Engineer: The target is the bacterial medium/long-chain acyl-CoA thioesterase YigI.

Target sequence: MKVMKARLEFLKKDAVQGFTKYIGLTPVSLKPGKFITRLKIAKRHLQQDGFVHAGVLATMADHTAGYASYSLVPERQRILTVEYKINYLRPASGGFLECRAQVLKAGKQILITEAEVYSIKGDVETLVAKAMHTMTSVPKDKLSLAT

Starting minibinder: QYNLTEEEEQMFEEVAELAEELEATDDEEEEKELIRRIQDKMSDAWEYKSEDLYFAMLDYLDQ

Predicted complex (target, then binder):
Amino acid sequence: MKVMKARLEFLKKDAVQGFTKYIGLTPVSLKPGKFITRLKIAKRHLQQDGFVHAGVLATMADHTAGYASYSLVPERQRILTVEYKINYLRPASGGFLECRAQVLKAGKQILITEAEVYSIKGDVETLVAKAMHTMTSVPKDKLSLAT
Amino acid sequence: QYNLTEEEEQMFEEVAELAEELEATDDEEEEKELIRRIQDKMSDAWEYKSEDLYFAMLDYLDQ
């Protein structure tokens, strides 16, 4: 329906600002509780040995999980990460990263969101990181910095 | 699928009526106002009512 379409389009635009715009994150698909993002691997993403820095993978997972979660709460809320665990399964280099996040459990106090990061080279996908995020929802007006 | 009180059923129906009114209009200013009213009711359900009411509303709007 129109209200959901408008909400999801706003969230995709809202997701690419400041740090996430700088890192080169792009939204691919947003549905309620599911977010897919991509990132073209560039020199600025690489650690000293030429692989994607673990911090890039963690940032991508956290942000993608965050907005997947945000699509399930009211407009006047904000999603905050309480904690996460991420496992780096294989090195990533060249091509693209694609993060696929899915909310596993949504409630008024806690959301649990899974994120998987893939390295994509042509038609080959490799799972390079997997994360589990604990999220909470807070009213926008509770945030004193009101960004 | 959801366990709603009689009051919550009425609140769900109010959101459903606004959502159908939104689908029927082409007036941009009316669309903005209807979206705002729906979002206000979703926020009220989240803050003051059950999770079942909120997620029933959300599932309906995701059609």

Analyst: All structures and binding effects here come from computation rather than measurement.

Engineer: What does Glu20→Asp + Gln39→His + Phe55→Met + Tyr60→Arg do to the binder?

Analyst: It is predicted to weaken binding greatly, leaving no reliable pose. In the starting design, our template, helix 3 rests Phe55 against target Ala106 and Tyr60 against target Met1. Losing those rings may cost nonpolar contact, though no change is tested alone.

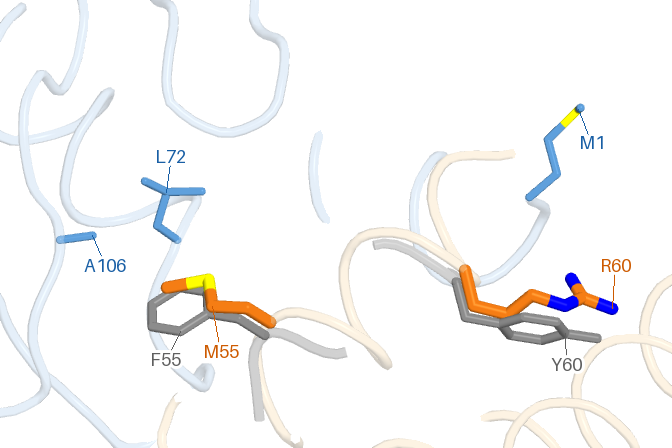
Phe55→Met + Tyr60→Arg near Met1, Leu72 and Ala106, with old side chains gray, new ones orange and target residues blue. Only one of the repeated predictions is pictured each time, with dashes for its possible hydrogen bonds; the text counts only contacts that most of the models share.

Engineer: How about Ala19→Tyr + Gln39→Glu + Asp40→Ile + Leu58→Met?

Analyst: That is a poorer predicted binder. In helix 2, Ile40 cannot keep the salt bridge to target Arg76, and Glu39 leaves target Glu75, perhaps through charge repulsion. Tyr19 in helix 1 shifts from target Met1 to Val3, while Met58 keeps leucine's partners.

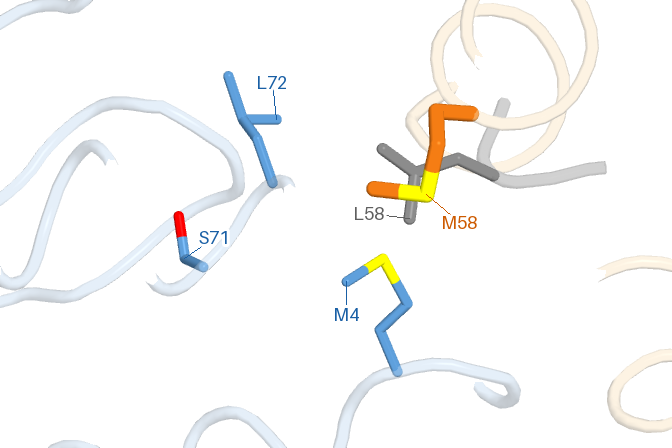
Leu58→Met beside target Met4, Ser71 and Leu72.

Engineer: And Glu20→Ala + Ser43→Gly + Lys49→Ala + Asp62→Gly?

Analyst: Predicted binding is essentially unchanged, so the template stays. Loop position 49 bonds to target Lys108 through its backbone, which alanine preserves. Gly43 gains a backbone hydrogen bond to target Arg76, while position 62 loses its contact with target Pro32.

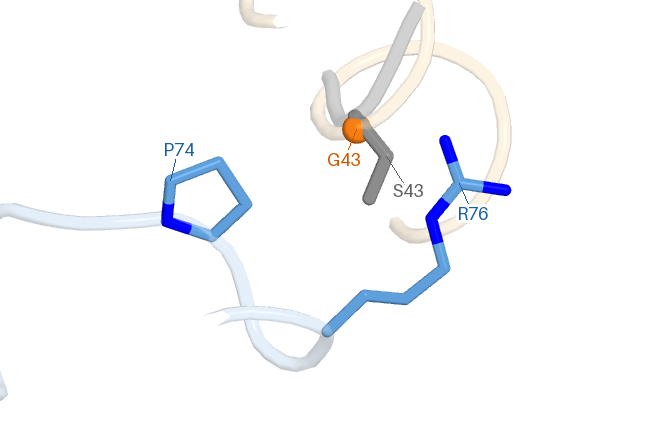
Ser43→Gly near target Pro74 and Arg76.

Engineer: What about Gln39→Trp + Met42→Gln, both in helix 2?

Analyst: The pair is predicted to strengthen binding and becomes the template. Trp39 keeps glutamine's contact with target Glu75 and also reaches Arg7, while binder Ser43 settles against target Arg76. Position 42 only grazes target Pro74 either way. The broad ring is the likelier contributor, though it is not isolated.

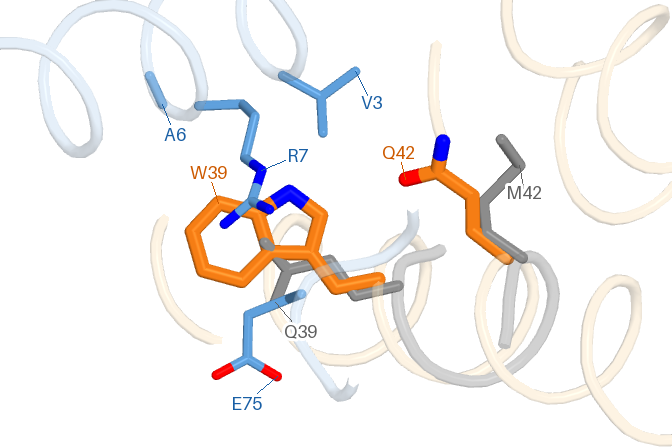
Gln39→Trp + Met42→Gln with target Val3, Ala6, Arg7 and Glu75.

Engineer: What follows from Ala19→Lys + Glu47→Ile + Tyr54→Val + Leu58→Phe?

Analyst: A much poorer predicted binder, with no dependable pose. Tyr54 in helix 3 lay against target Leu72, Val73 and Pro74 and hydrogen-bonded to the Leu72 backbone. Valine lacks both the reach and the hydroxyl, which is one plausible cause.

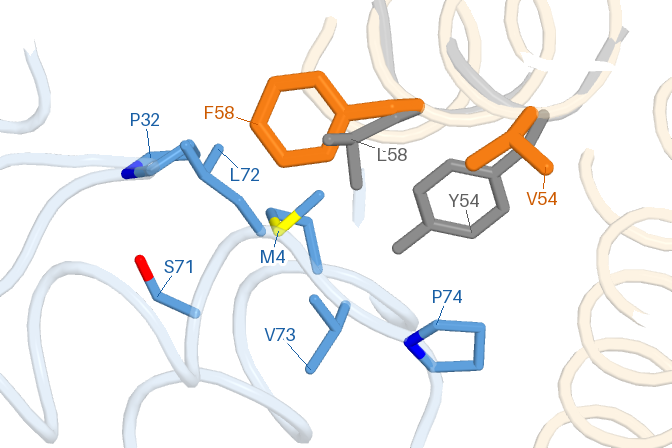
Leu58→Phe + Tyr54→Val overlaid on the earlier pose, near target Met4, Pro32 and Leu72 to Pro74.

Engineer: Suppose the end of helix 3 takes Leu61→Tyr + Asp62→Ser?

Analyst: That is predicted to impair binding severely. Tyr61 keeps leucine's contact with target Val3 and adds Met4 and a backbone bond to Met1. Ser62 loosens from target Pro32, and binder Ala19 leaves target Met1. These contacts hardly explain so large a drop.

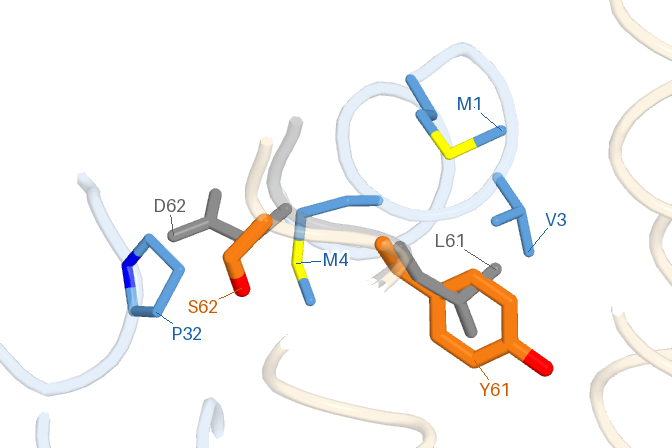
Leu61→Tyr + Asp62→Ser around target Met1, Val3, Met4 and Pro32.

Engineer: How does Glu31→Arg + Asp62→Glu fare?

Analyst: It is predicted to weaken binding. Glu31 in helix 2 formed a salt bridge with target Lys2, whereas Arg31, positive like lysine, finds no lasting contact. Binder Leu22 and Thr25 also lose their backbone bonds to Lys2. Glu62 still touches target Pro32, so the charge reversal is the likelier cause.

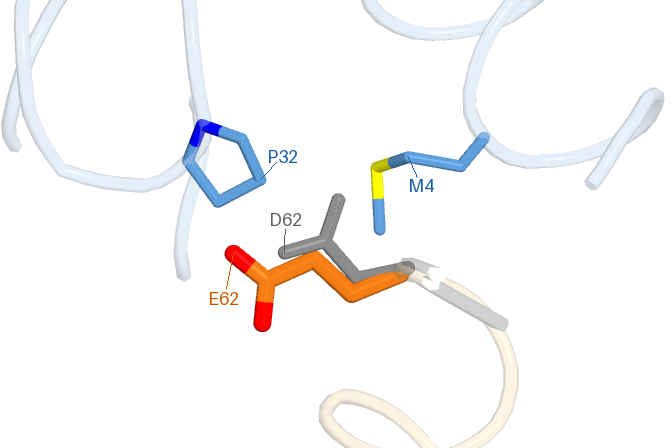
Asp62→Glu near target Met4 and Pro32.

Engineer: And Ala19→Lys + Asp44→Ser?

Analyst: This is a far poorer predicted binder. Ser44 in helix 2 gives up the template's salt bridge to target Arg76. Lys19 only brushes target Met1, where alanine fitted, and binder Leu22 and Glu23 lose contacts with the target's N-terminus. Either change could be responsible.

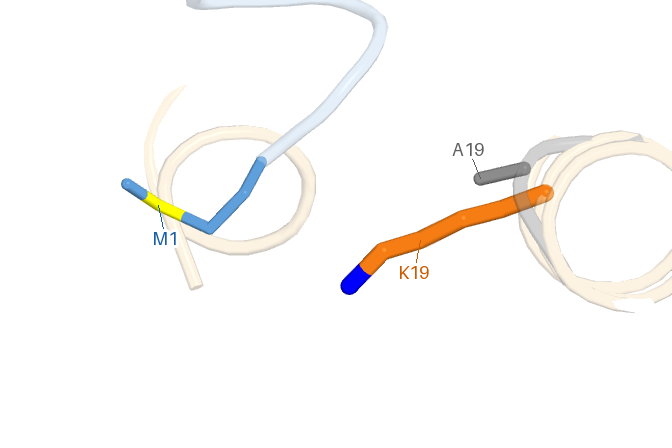
Ala19→Lys beside target Met1.

Engineer: What happens with Glu31→Lys + Ile38→Arg?

Analyst: They are predicted to impair binding sharply, and no convincing pose emerges. Helix 2 loses the acid paired with target Lys2 and the isoleucine against target Val3. Positive charges probably suit neither a lysine partner nor a nonpolar one.

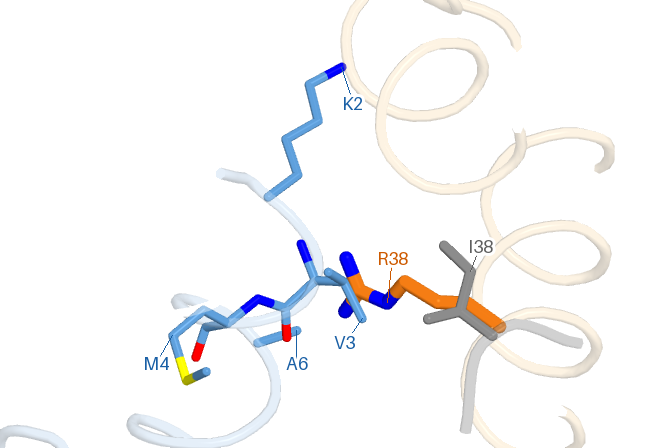
Ile38→Arg superimposed on the earlier pose, near target Lys2, Val3, Met4 and Ala6.

Engineer: What of Asp40→Tyr + Trp46→Glu?

Analyst: The pair is predicted to weaken binding greatly, with the pose left uncertain. Asp40 only skims target Arg76 in this template, but Trp46 in helix 2 spans target Val73, Pro74, Gln77 and Lys108 and hydrogen-bonds to the last two. Glutamate presumably cannot replace that large ring.

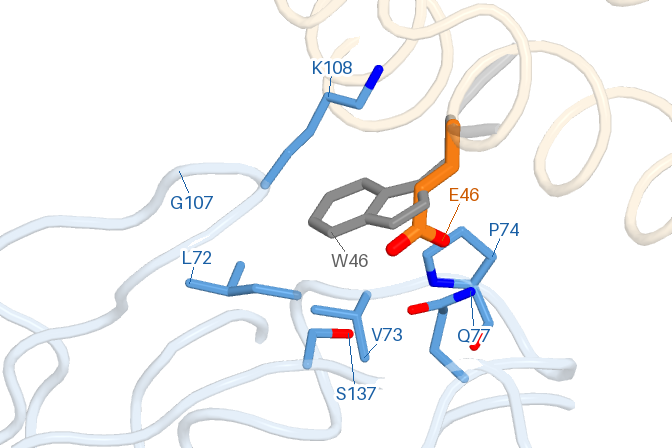
Trp46→Glu overlaid on the earlier pose, among target Val73, Pro74, Gln77 and Lys108.

Engineer: How about Glu23→Tyr + Gln42→Leu?

Analyst: It is a poorer predicted binder. Tyr23 in helix 1 still touches target Lys2, but its hydrogen bond moves from the Lys2 backbone to that of Met1. Binder Ala19, Leu22 and Thr25 lose contacts nearby, suggesting that the ring disturbs the fit. Leu42 has no lasting target contact.

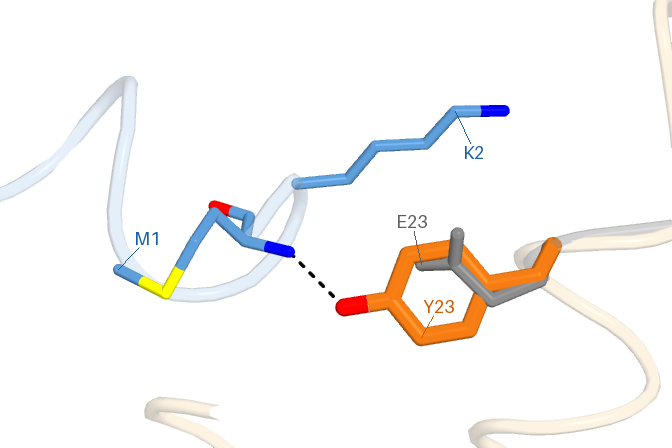
Glu23→Tyr near target Met1 and Lys2, with the old binder laid onto the new pose.

Engineer: And Ala19→Leu + Glu31→Leu?

Analyst: These are predicted to impair binding heavily, leaving no trustworthy pose. Leu31 cannot form a salt bridge with target Lys2, so even a neutral replacement may be costly. Leu19 may also crowd target Met1.

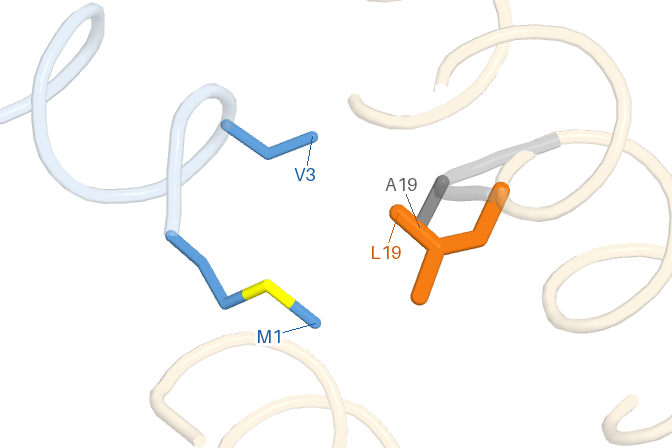
Ala19→Leu near target Met1 and Val3.

Engineer: What does Glu20→Trp + Ile38→Leu + Asp44→Ser + Glu51→Ala give?

Analyst: A much poorer predicted binder. Ala51 in helix 3 loses glutamate's contact with target Gly107 and its hydrogen bond to the Lys108 backbone. Ser44 again drops the salt bridge to target Arg76, although binder Asp40 forms one. Leu38 still meets target Val3, and Trp20 finds no steady partner, so the polar losses may matter most.

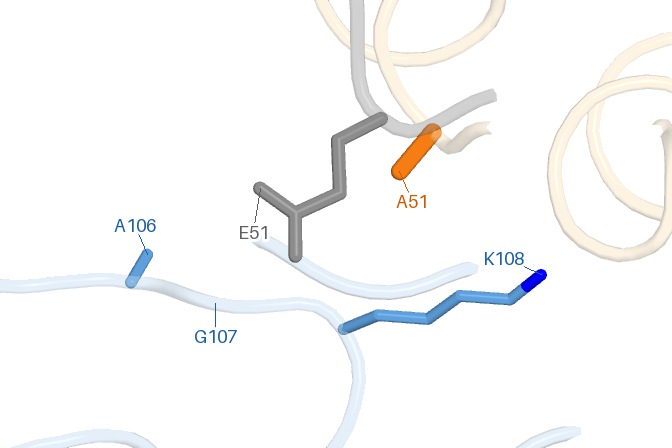
Glu51→Ala beside target Ala106, Gly107 and Lys108.

Engineer: And Glu31→Arg + Asp40→Gln + Glu51→Arg + Asp62→Asn?

Analyst: That is predicted to weaken binding drastically, with no reliable pose. The acids that faced target Lys2 and Lys108 both become arginines, so repulsion is a reasonable inference.

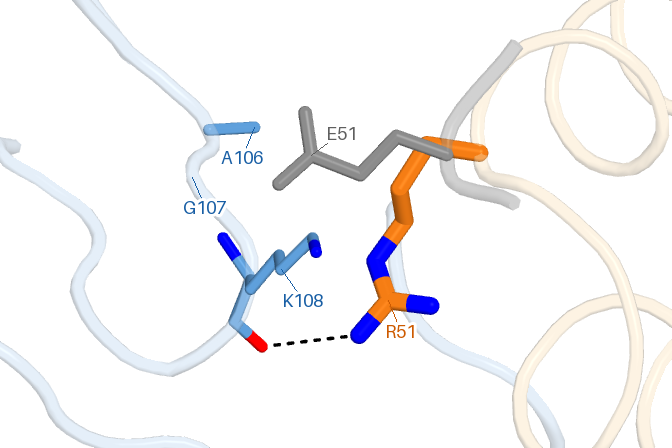
Glu51→Arg near target Ala106, Gly107 and Lys108.

Engineer: What about Leu22→Ala + Glu23→Asp + Phe55→Trp + Leu58→Phe?

Analyst: This set is predicted to improve binding and becomes the template. In helix 1, Ala22 sheds leucine's packing but keeps its backbone bond to target Lys2, and Asp23 adds one while retaining glutamate's contacts. In helix 3, Trp55 reaches target Leu72 as well as Ala106, and Phe58 adds target Pro32 to Met4 and Leu72. Larger rings may cover that nonpolar patch better, but no single change earns the credit. Phe58 also appeared in the round with Val54, so its surroundings seem to matter.

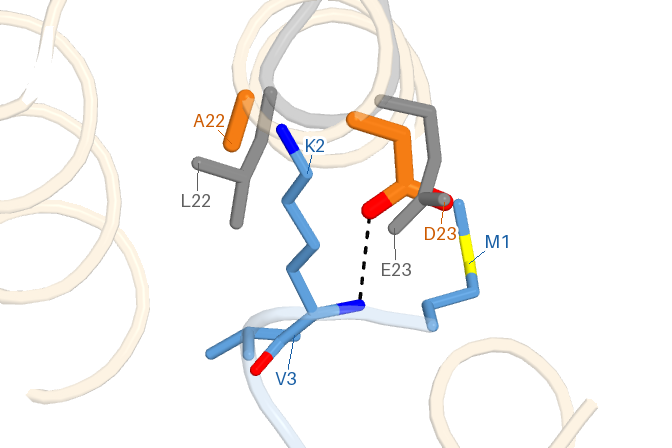
Glu23→Asp + Leu22→Ala beside target Met1, Lys2 and Val3.

Engineer: How does Glu29→Lys + Met57→Ile compare?

Analyst: Predicted binding stays about level, and the template stands. Neither position, in helices 2 and 3, holds a target contact before or after. Binder Asp40 and Glu47 lose salt bridges to target Arg76 at no clear cost.

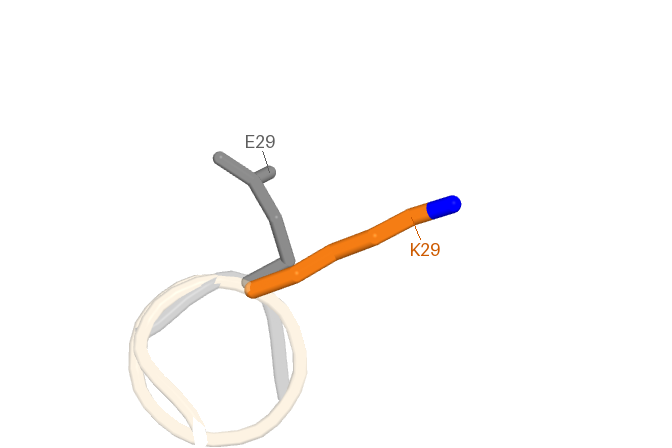
Glu29→Lys, with no target residue close enough to draw.

Engineer: Which design comes out best?

Analyst: The one carrying Leu22→Ala + Glu23→Asp + Gln39→Trp + Met42→Gln + Phe55→Trp + Leu58→Phe. It is a far better predicted binder than the start, with a confidently modelled interface.

Final sequence: QYNLTEEEEQMFEEVAELAEEADATDDEEEEKELIRRIWDKQSDAWEYKSEDLYWAMFDYLDQ

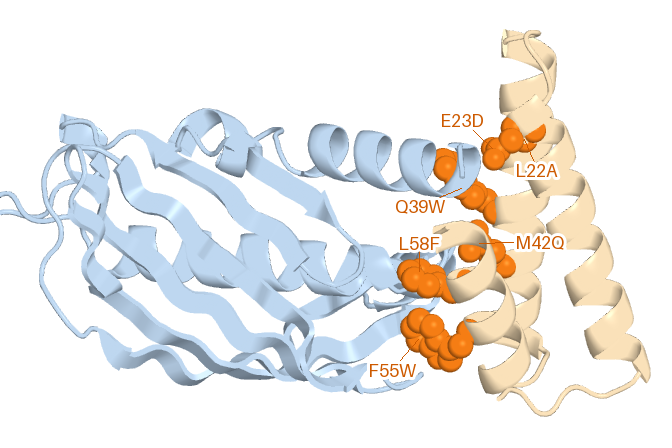
The final complex, with the target pale blue, the binder pale orange and changed side chains as orange spheres.

Engineer: What does this target want from a binder?

Analyst: The predictions favor aromatic coverage with acids facing the target's positive residues. Binder Trp39 lies across target Val3, Ala6, Arg7 and Glu75, while Trp46 and Tyr54 cover target Val73 and Pro74. Binder Trp55 and Phe58 flank target Leu72, and nonpolar Ile38 and Leu61 meet target Val3. The favored acids are Asp23 and Glu31 at target Lys2, Asp44 at target Arg76, and Glu51 at target Lys108.

Changes always came in groups, so individual roles remain inferences. Still, the predictions argue against enlarging binder Ala19, removing the rings at 46 and 54, replacing Glu31 or Asp44, or putting positive charge at 31, 38 or 51.